Nanobody variants against a DUF4258 domain-containing protein

The target is a DUF4258 domain-containing protein from Planctomycetota, possibly a single domain of it: MNLHDALIDWDEPDDENSNTGHIAEHGLTPDEVESALFDGDTTFDVSDSSGRPIAFGKTVTGRFIAIVFEVLNIADPLIVRPITAYEVSEPRK

The starting binder is a nanobody, numbered sequentially along its chain: QVKLEESGGGLVQAGRSLRLSCAASEHLSRFLVMGWFRQAPGKERESVAVIFLNGLLTSYADSVKGRFTISRDNAKKTLYLQMNSLKPEDTAVYYCAAGRLGLRGRWSWGQGTQVTVSS

Computed backbone of the complex, before any changes:
């Protein structure tokens, strides 16, 4: 397993059904999504509805978001692809 | 400041089994990935087994496939390595590690536990 930071797979913004377009529908940018993915307090789970990996974290812009993603490569390098992301209520605790 | 503490190592005859445990100080949801690594004297540290989330994906070194099983118990905050059919070449210090997506290669590491397999 490579211990360096994961690479994030983003589509070109103008591609039909691009993941950048999907997050933009929720008012989010790739930079915000990446800031939440790499935040030290971010937690990870499996989505009940889709069975896909999901992350919950805070963007550098102060928004708490859920990020549904997939793992494209698990070995050298680790590559993840965001599918969608949206703002959610931050749990108290 | 996640703390990881390994246990279950020791001296064992070839062909026997050991189960390693790694207790975490935090809920395992803090980590996308957890794993077991090992380092034999004079060799580089190598990946043994890796588990994503609750077992969505697992990966094993070729040398341990079919003999070792990685698992985790979120309620106990514990990662396990079941090591069956041990061989002298499995002799090493075994390290528990846990990682997020992006801490510049900053995995959290345990102190290691010695496993010695005698022929």
């Amino acid at each position: 397993m490579n211990l360096h930071d994961a690479l994030i797979d983003w589509d070109e913004p103008d591609d039909e059904n691009s993941n950048t377009g999907h997050i933009a529908e929720h008012g989010l940018t790739p930079d915000e999504v990446e800031s939440a993915l790499f935040d030290g307090d971010t937690t990870f789970d499996v989505s009940d509805s889709s069975g896909r990996p999901i992350a919950f974290g805070k963007t550098v812009t102060g928004r708490f978001i859920a990020i549904v993603f997939e793992v494209l490569n698990i070995a050298d390098p680790l590559i993840v692809r965001p599918i969608t992301a949206y703002e959610v209520s931050e749990p108290r605790k | 400041q996640v703390k990881l503490e390994e246990s279950g190592g020791g001296l064992v005859q070839a062909g026997r089994s050991l189960r390693l445990s790694c207790a975490a100080s935090e809920h395992l949801s803090r980590f996308l990935v957890m794993g077991w690594f090992r380092q034999a004297p004079g060799k580089e540290r190598e990946s043994v087994a890796v588990i994503f989330l609750n077992g969505l994906l697992t990966s094993y070194a070729d040398s341990v496939k079919g003999r070792f099983t990685i698992s985790r118990d979120n309620a106990k905050k514990t990662l396990y390595l079941q090591m069956n059919s041990l061989k002298p070449e499995d002799t090493a210090v075994y390290y528990c590690a846990a990682g997020r997506l992006g801490l510049r290669g900053r995995w959290s590491w345990g102190q290691g536990t010695q496993v010695t397999v005698s022929s």

All structures and binding changes here are computed predictions, not laboratory observations.

1. Is swapping the binder's Leu101 to Pro and Arg106 to Lys deleterious to binding? Prediction: No, it is about neutral, and the starting design remains the baseline, the best design so far. In CDR3, Leu101 nestles among the target's Ala6, Leu37, Phe38, Phe44 and Val80. Proline keeps only the two phenylalanines, which may be enough here. Arg106 merely grazes target Leu3, so little is lost when lysine makes no lasting contact.

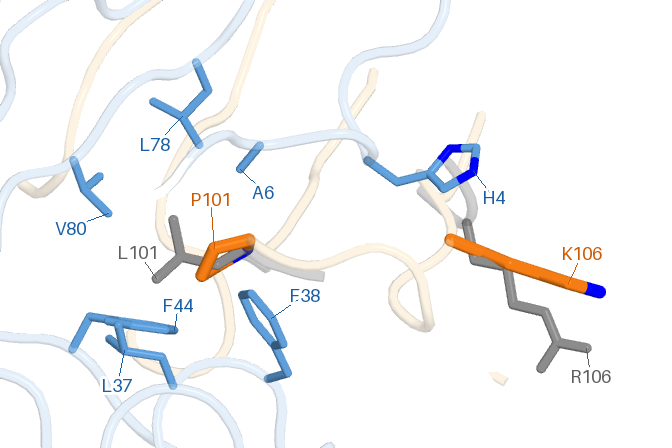
Leu101 to Pro and Arg106 to Lys near target Leu37, Phe38 and Phe44, with old side chains gray, new ones orange and target residues blue. These views use one predicted model apiece and draw its polar contacts as dashes; the discussion ignores those that don't recur across predictions.

2. Should the Leu53 to Ser variant bind worse than the baseline? Prediction: Yes, worse. The binder's Leu53, in CDR2, lies against the target's Phe44, Val46 and Pro53, a nonpolar patch on its strands. The variant has no reliably modelled position on the target. A small, polar serine probably cannot cover that patch as leucine does.

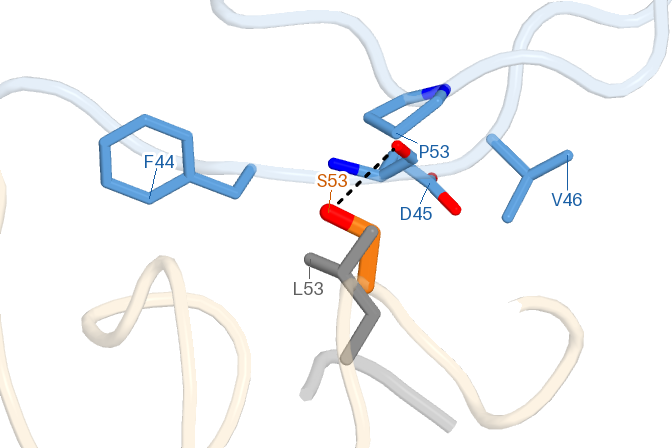
Leu53 to Ser, with target Phe44, Val46 and Pro53.

3. Ser29 to Thr with Trp107 to Leu: keep or toss? Prediction: Toss; binding worsens. The binder's Ser29, in CDR1, forms a backbone-to-backbone hydrogen bond with target Phe44, while Trp107 in CDR3 rests on target Leu3. The variant's placement is uncertain. Threonine's branching could disturb the backbone pairing, or leucine could offer too little surface, but the two effects cannot be separated.

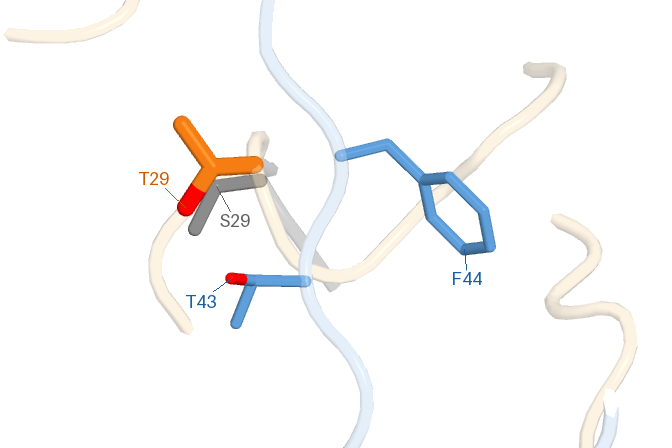
Ser29 to Thr, with target Thr43 and Phe44.

4. How would binding shift if the binder took on Asn54 to Leu? Prediction: It would likely weaken. Asn54 in CDR2 only brushes target Val46, and no dependable complex emerges with leucine. So light a contact does not explain the loss. Asparagine often supports tight turns, so the cost may lie in the loop's own shape.

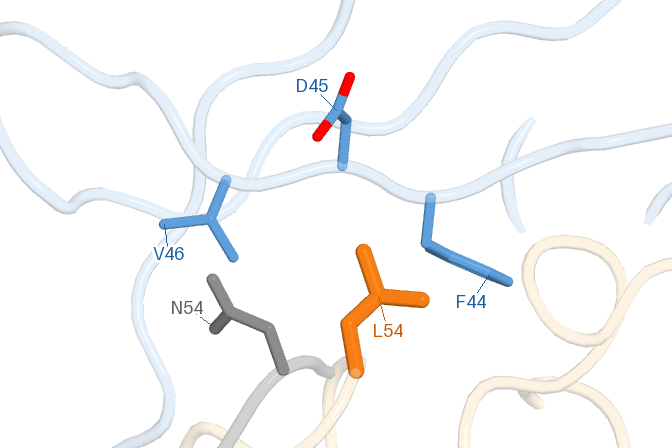
Asn54 to Leu, with target Phe44, Asp45 and Val46.

5. Briefly: Leu32 to Asp plus Arg100 to Thr, and binding? Prediction: The pair impairs it. The binder's Leu32, in CDR1, sits against the target's Phe44 and Phe69, and Arg100 in CDR3 hydrogen-bonds to the backbone of target Gly40. The variant cannot be placed with confidence. Burying a carboxylate against aromatic rings is usually costly, and threonine lacks arginine's reach, so either swap could be responsible.

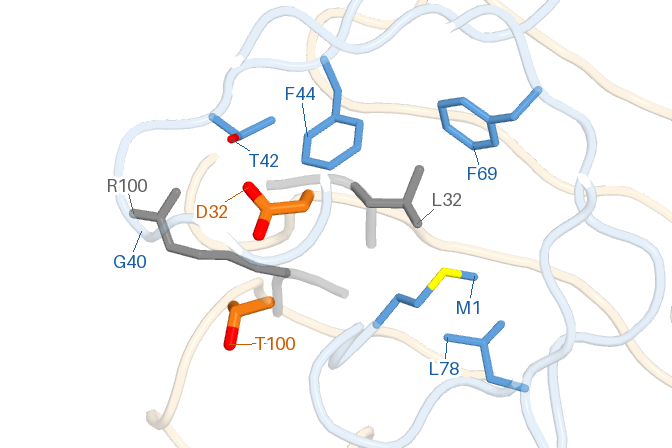
Leu32 to Asp and Arg100 to Thr, with target Gly40, Phe44 and Phe69.

6. Is Ser29 to Arg with Gly99 to Leu deleterious to binding? Prediction: No, it is advantageous, and this variant becomes the baseline. Arg29 preserves serine's backbone hydrogen bond to target Phe44. In CDR3, where Gly99 has no stable contact, leucine just reaches target Leu78, and the binder's Arg104 now settles against target Asp5. Added nonpolar surface or a better-seated CDR3 may help, though neither swap can be credited alone.

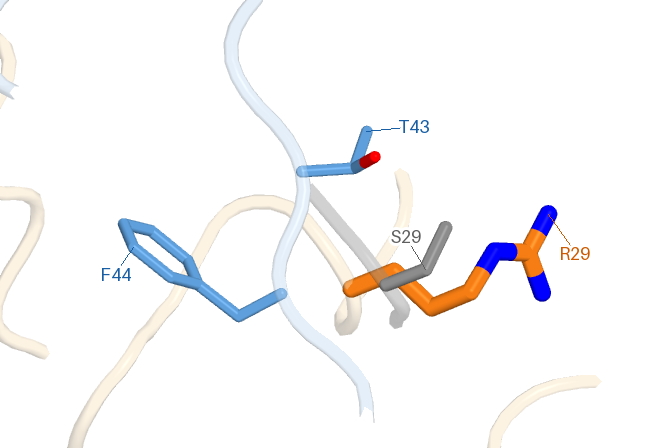
Ser29 to Arg, with target Thr43 and Phe44.

7. Would the Leu56 to Val variant bind worse than this baseline? Prediction: Yes, it should bind worse. The binder's Leu56, in CDR2, covers the target's Val46 and Pro53, and the valine variant finds no well-defined fit. Valine is still hydrophobic but shorter, and with the neighbouring residues of this baseline it may reach the patch less well.

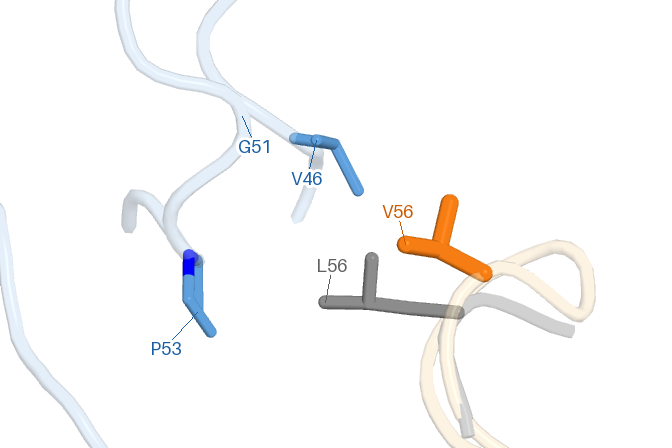
Leu56 to Val, with target Val46, Gly51 and Pro53.

8. Gly102 to Arg with Trp107 to Glu: keep or toss? Prediction: Toss; binding gets worse. Both binder positions are in CDR3 and make only glancing contact, Gly102 with the target's Leu37, Phe38 and Asp39, and Trp107 with target Met1. The modelled arrangement becomes unreliable. Arginine may be too bulky so near the target's helix, or glutamate may be unwelcome on an already acidic target.

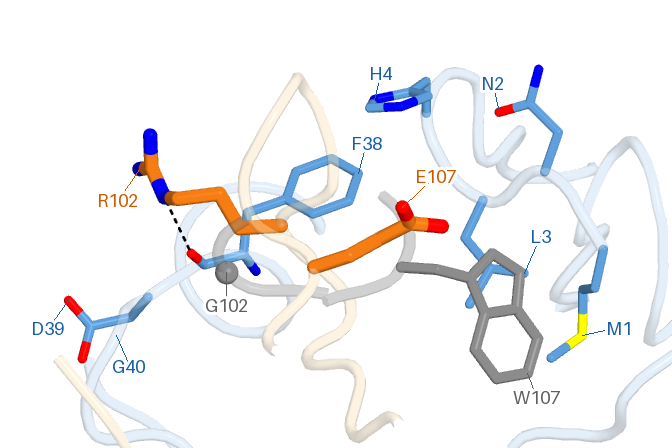
Gly102 to Arg and Trp107 to Glu, with target Met1, Phe38 and Asp39.

9. How would binding shift with Leu32 to Phe and Leu56 to Asp? Prediction: It would likely weaken a great deal. The binder's Leu32 meets target Phe44 and Phe69, while Leu56 meets target Val46 and Pro53. No trustworthy complex is obtained. Phenylalanine could crowd the first site, and aspartate brings charge to the nonpolar second one; how the loss divides between them is unknown.

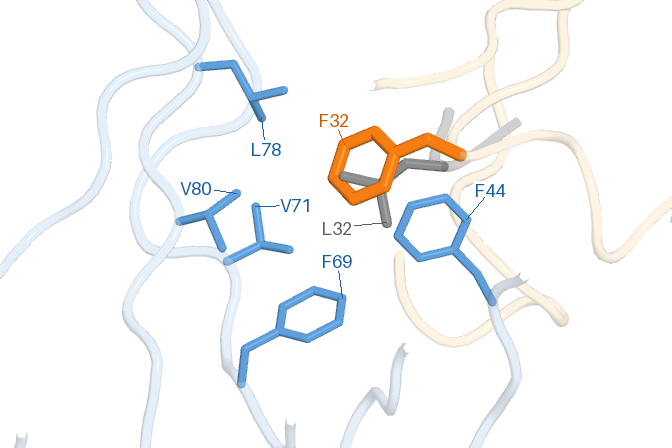
Leu32 to Phe, with target Phe44, Phe69 and Leu78.

10. In short, what do Leu101 to Pro and Arg106 to Leu do to binding? Prediction: They impair it. The binder's Leu101 here contacts the target's Leu37, Phe38, Phe44 and Leu78, and Arg106 lightly touches target Asp5. The variant's position is unresolved. Proline is tolerated alongside Lys106 in variant 1, so the loss may reflect the missing positive charge near Asp5, or a poorer fit for proline now that the loop carries Leu99.

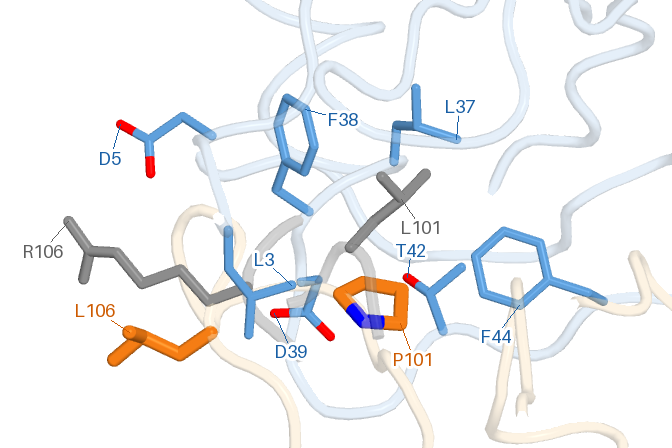
Leu101 to Pro and Arg106 to Leu, with target Asp5, Leu37, Phe38 and Phe44.

11. Is Leu101 to Tyr with Arg104 to Tyr deleterious to binding? Prediction: Yes, severely. The binder's Leu101 occupies the hydrophobic site around target Phe38 and Phe44. Arg104 lies against target Asp5, forms a salt bridge with it, and pairs its backbone with that of target Ala6. The variant yields no convincing orientation. Tyrosine cannot make that salt bridge and may be too large at 101, so both swaps are suspect.

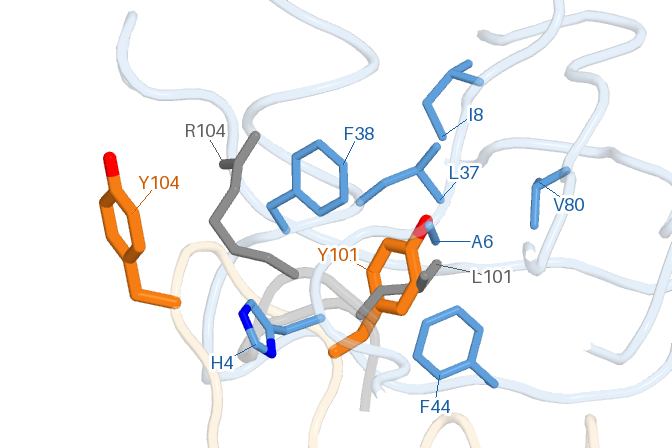
Leu101 to Tyr and Arg104 to Tyr, with target Ala6, Leu37, Phe38 and Phe44.

12. Should the Arg30 to Asn variant bind worse than the baseline? Prediction: Yes, far worse. The binder's Arg30, in CDR1, forms a salt bridge with Asp41 in a target loop. With asparagine, where the binder sits is unclear. This short, neutral side chain probably supplies neither the charge pairing nor enough surface to make up for it.

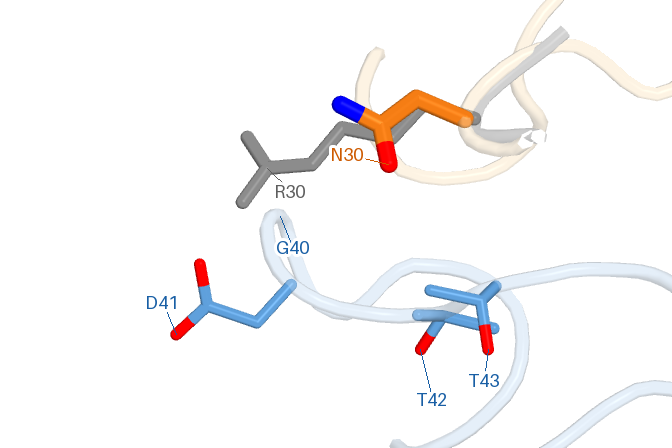
Arg30 to Asn, with target Gly40, Asp41 and Thr43.

13. Arg30 to Tyr: keep or toss? Prediction: Keep; binding improves, making this the new baseline. The salt bridge to target Asp41 disappears, but the tyrosine lies against both Asp41 and target Thr43. Positive charge is thus apparently dispensable here. Set beside asparagine, the result suggests that the position needs a side chain large enough to engage this stretch of the target.

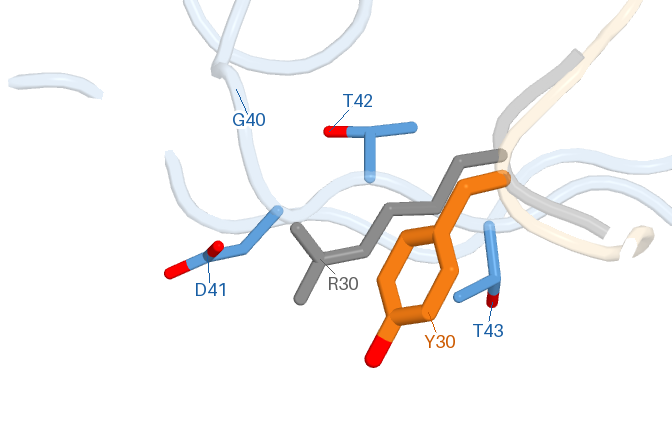
Arg30 to Tyr, with target Asp41, Thr42 and Thr43.

14. How would binding shift if the binder took on Phe52 to Val? Prediction: It would probably strengthen, so Val52 joins the baseline. In CDR2, Phe52 leans on the target's Pro53 and Val71. Valine contacts target Ile74 instead, and the binder's Leu57 picks up Val71. The smaller hydrophobic side chain may let the loop settle more comfortably on the target.

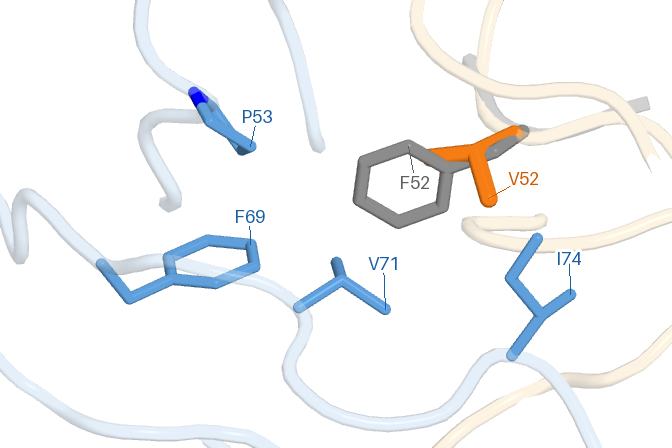
Phe52 to Val, with target Pro53, Val71 and Ile74.

15. Briefly: Leu53 to Pro and binding? Prediction: It impairs it greatly. The binder's Leu53 spans target Phe44, Val46 and Pro53, whereas proline meets only Phe44 and Asp45. Binder Asn54 gains contact with target Val46, but the binder's Val52, Leu56 and framework Phe37 lose target Ile74, Pro53 and Met1, respectively. Like serine, proline lacks leucine's nonpolar reach, and its rigid ring may also distort CDR2.

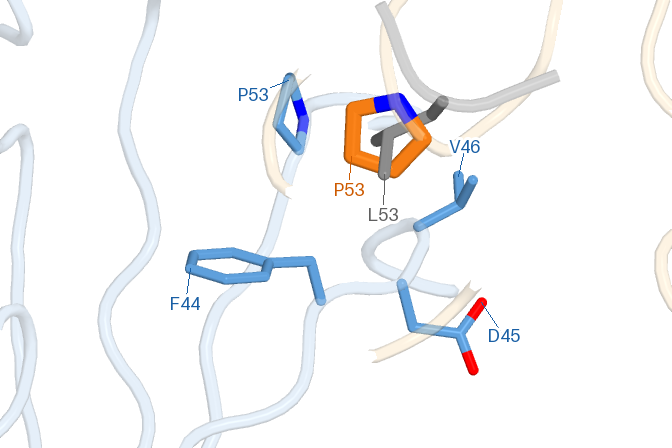
Leu53 to Pro, with target Phe44, Asp45, Val46 and Pro53.

16. Is Leu56 to Val with Gly102 to Ser deleterious to binding? Prediction: No, it is advantageous, and both swaps enter the baseline. The binder's Leu56 by now contacts only target Pro53, while valine reaches Val46 as well. Ser102, like glycine, skims target Phe38, Asp39 and Gly40. Binder Phe37 and Trp107 lose their contacts with target Met1 and Leu3. Since valine alone fares worse in variant 7, the gain may come from serine, or from valine fitting better in a binder that now has Tyr30 and Val52.

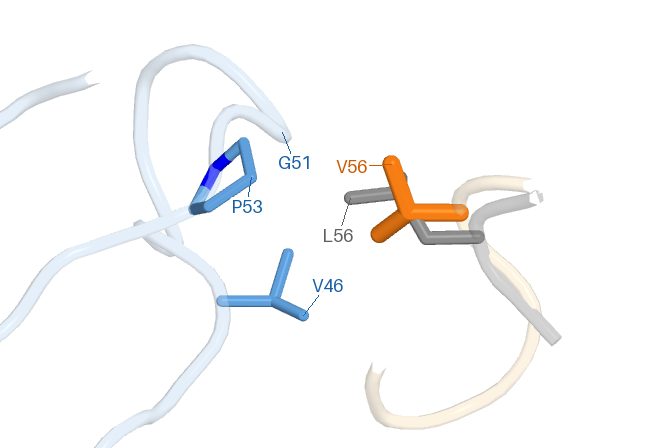
Leu56 to Val, with target Val46, Gly51 and Pro53.

17. Would the Arg29 to Tyr variant bind worse than the baseline? Prediction: Yes, worse. At this CDR1 position, both residues lie against target Thr43 and keep the backbone hydrogen bond to target Phe44, so the contacts do not account for the difference. Arginine's charge may provide a longer-range attraction to the acidic target.

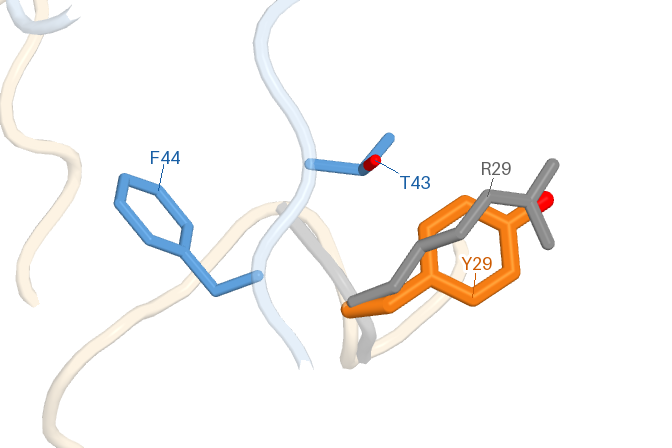
Arg29 to Tyr, with target Thr43 and Phe44.

18. Tyr30 to Ser: keep or toss? Prediction: Toss; binding worsens. The binder's Tyr30 covers target Asp41 and Thr43, whereas serine only grazes target Thr42 and Phe44. Binder Leu57 also loses target Ile74, and binder Arg104 loses target Phe38. As with asparagine, a small side chain seems unable to hold this spot, and the effect may spread to the other loops.

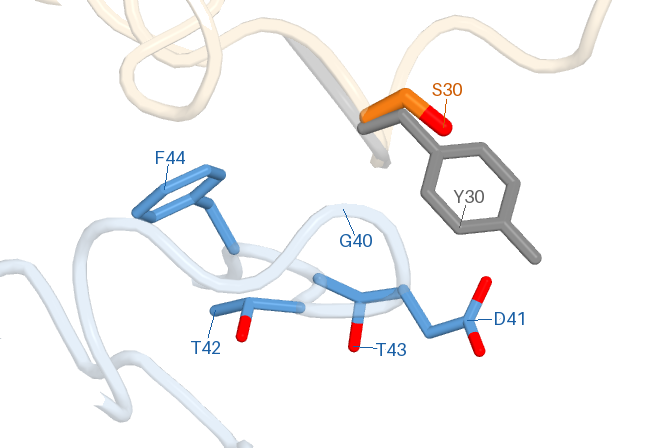
Tyr30 to Ser, with target Asp41, Thr42, Thr43 and Phe44.

The best design overall is variant 16, which carries Ser29 to Arg, Arg30 to Tyr, Phe52 to Val, Leu56 to Val, Gly99 to Leu and Gly102 to Ser. It is predicted to bind far better than the start, with a confidently modelled interface.

Its sequence is: QVKLEESGGGLVQAGRSLRLSCAASEHLRYFLVMGWFRQAPGKERESVAVIVLNGVLTSYADSVKGRFTISRDNAKKTLYLQMNSLKPEDTAVYYCAALRLSLRGRWSWGQGTQVTVSS

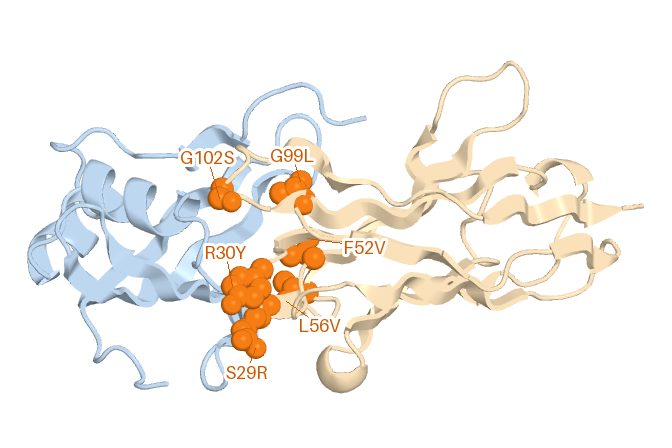
The whole final complex, with the target pale blue, the binder pale orange and side chains that differ from the start as orange spheres.

What does this target want from a binder? The predictions favor medium-sized aliphatic side chains over its hydrophobic surface. Binder Leu32, Leu53 and Leu101 converge on target Phe44, extending respectively to Phe69, to Val46 and Pro53, and to Leu37 and Phe38. Around them, binder Val52 and Leu57 cover target Ile74, and Leu99 meets target Leu78. Position 56 suits a hydrophobic residue, with the choice of leucine or valine apparently depending on the rest of the binder.

At the polar margins, the predictions favor a large side chain at binder position 30, tyrosine above arginine, against target Asp41 and Thr43. They also favor keeping Arg29, backbone-paired with target Phe44, and the CDR3 arginines: Arg100 at target Gly40, and Arg104 and Arg106 at target Asp5.

The clearest swaps to avoid are serine or proline at binder position 53, small polar residues at 30, leucine at 54 and tyrosine at 29. On weaker evidence from paired swaps, the predictions also disfavor acidic residues at 32, 56 and 107, bulkier ones at 32 and 101, arginine at 102, and removing positive charge from CDR3.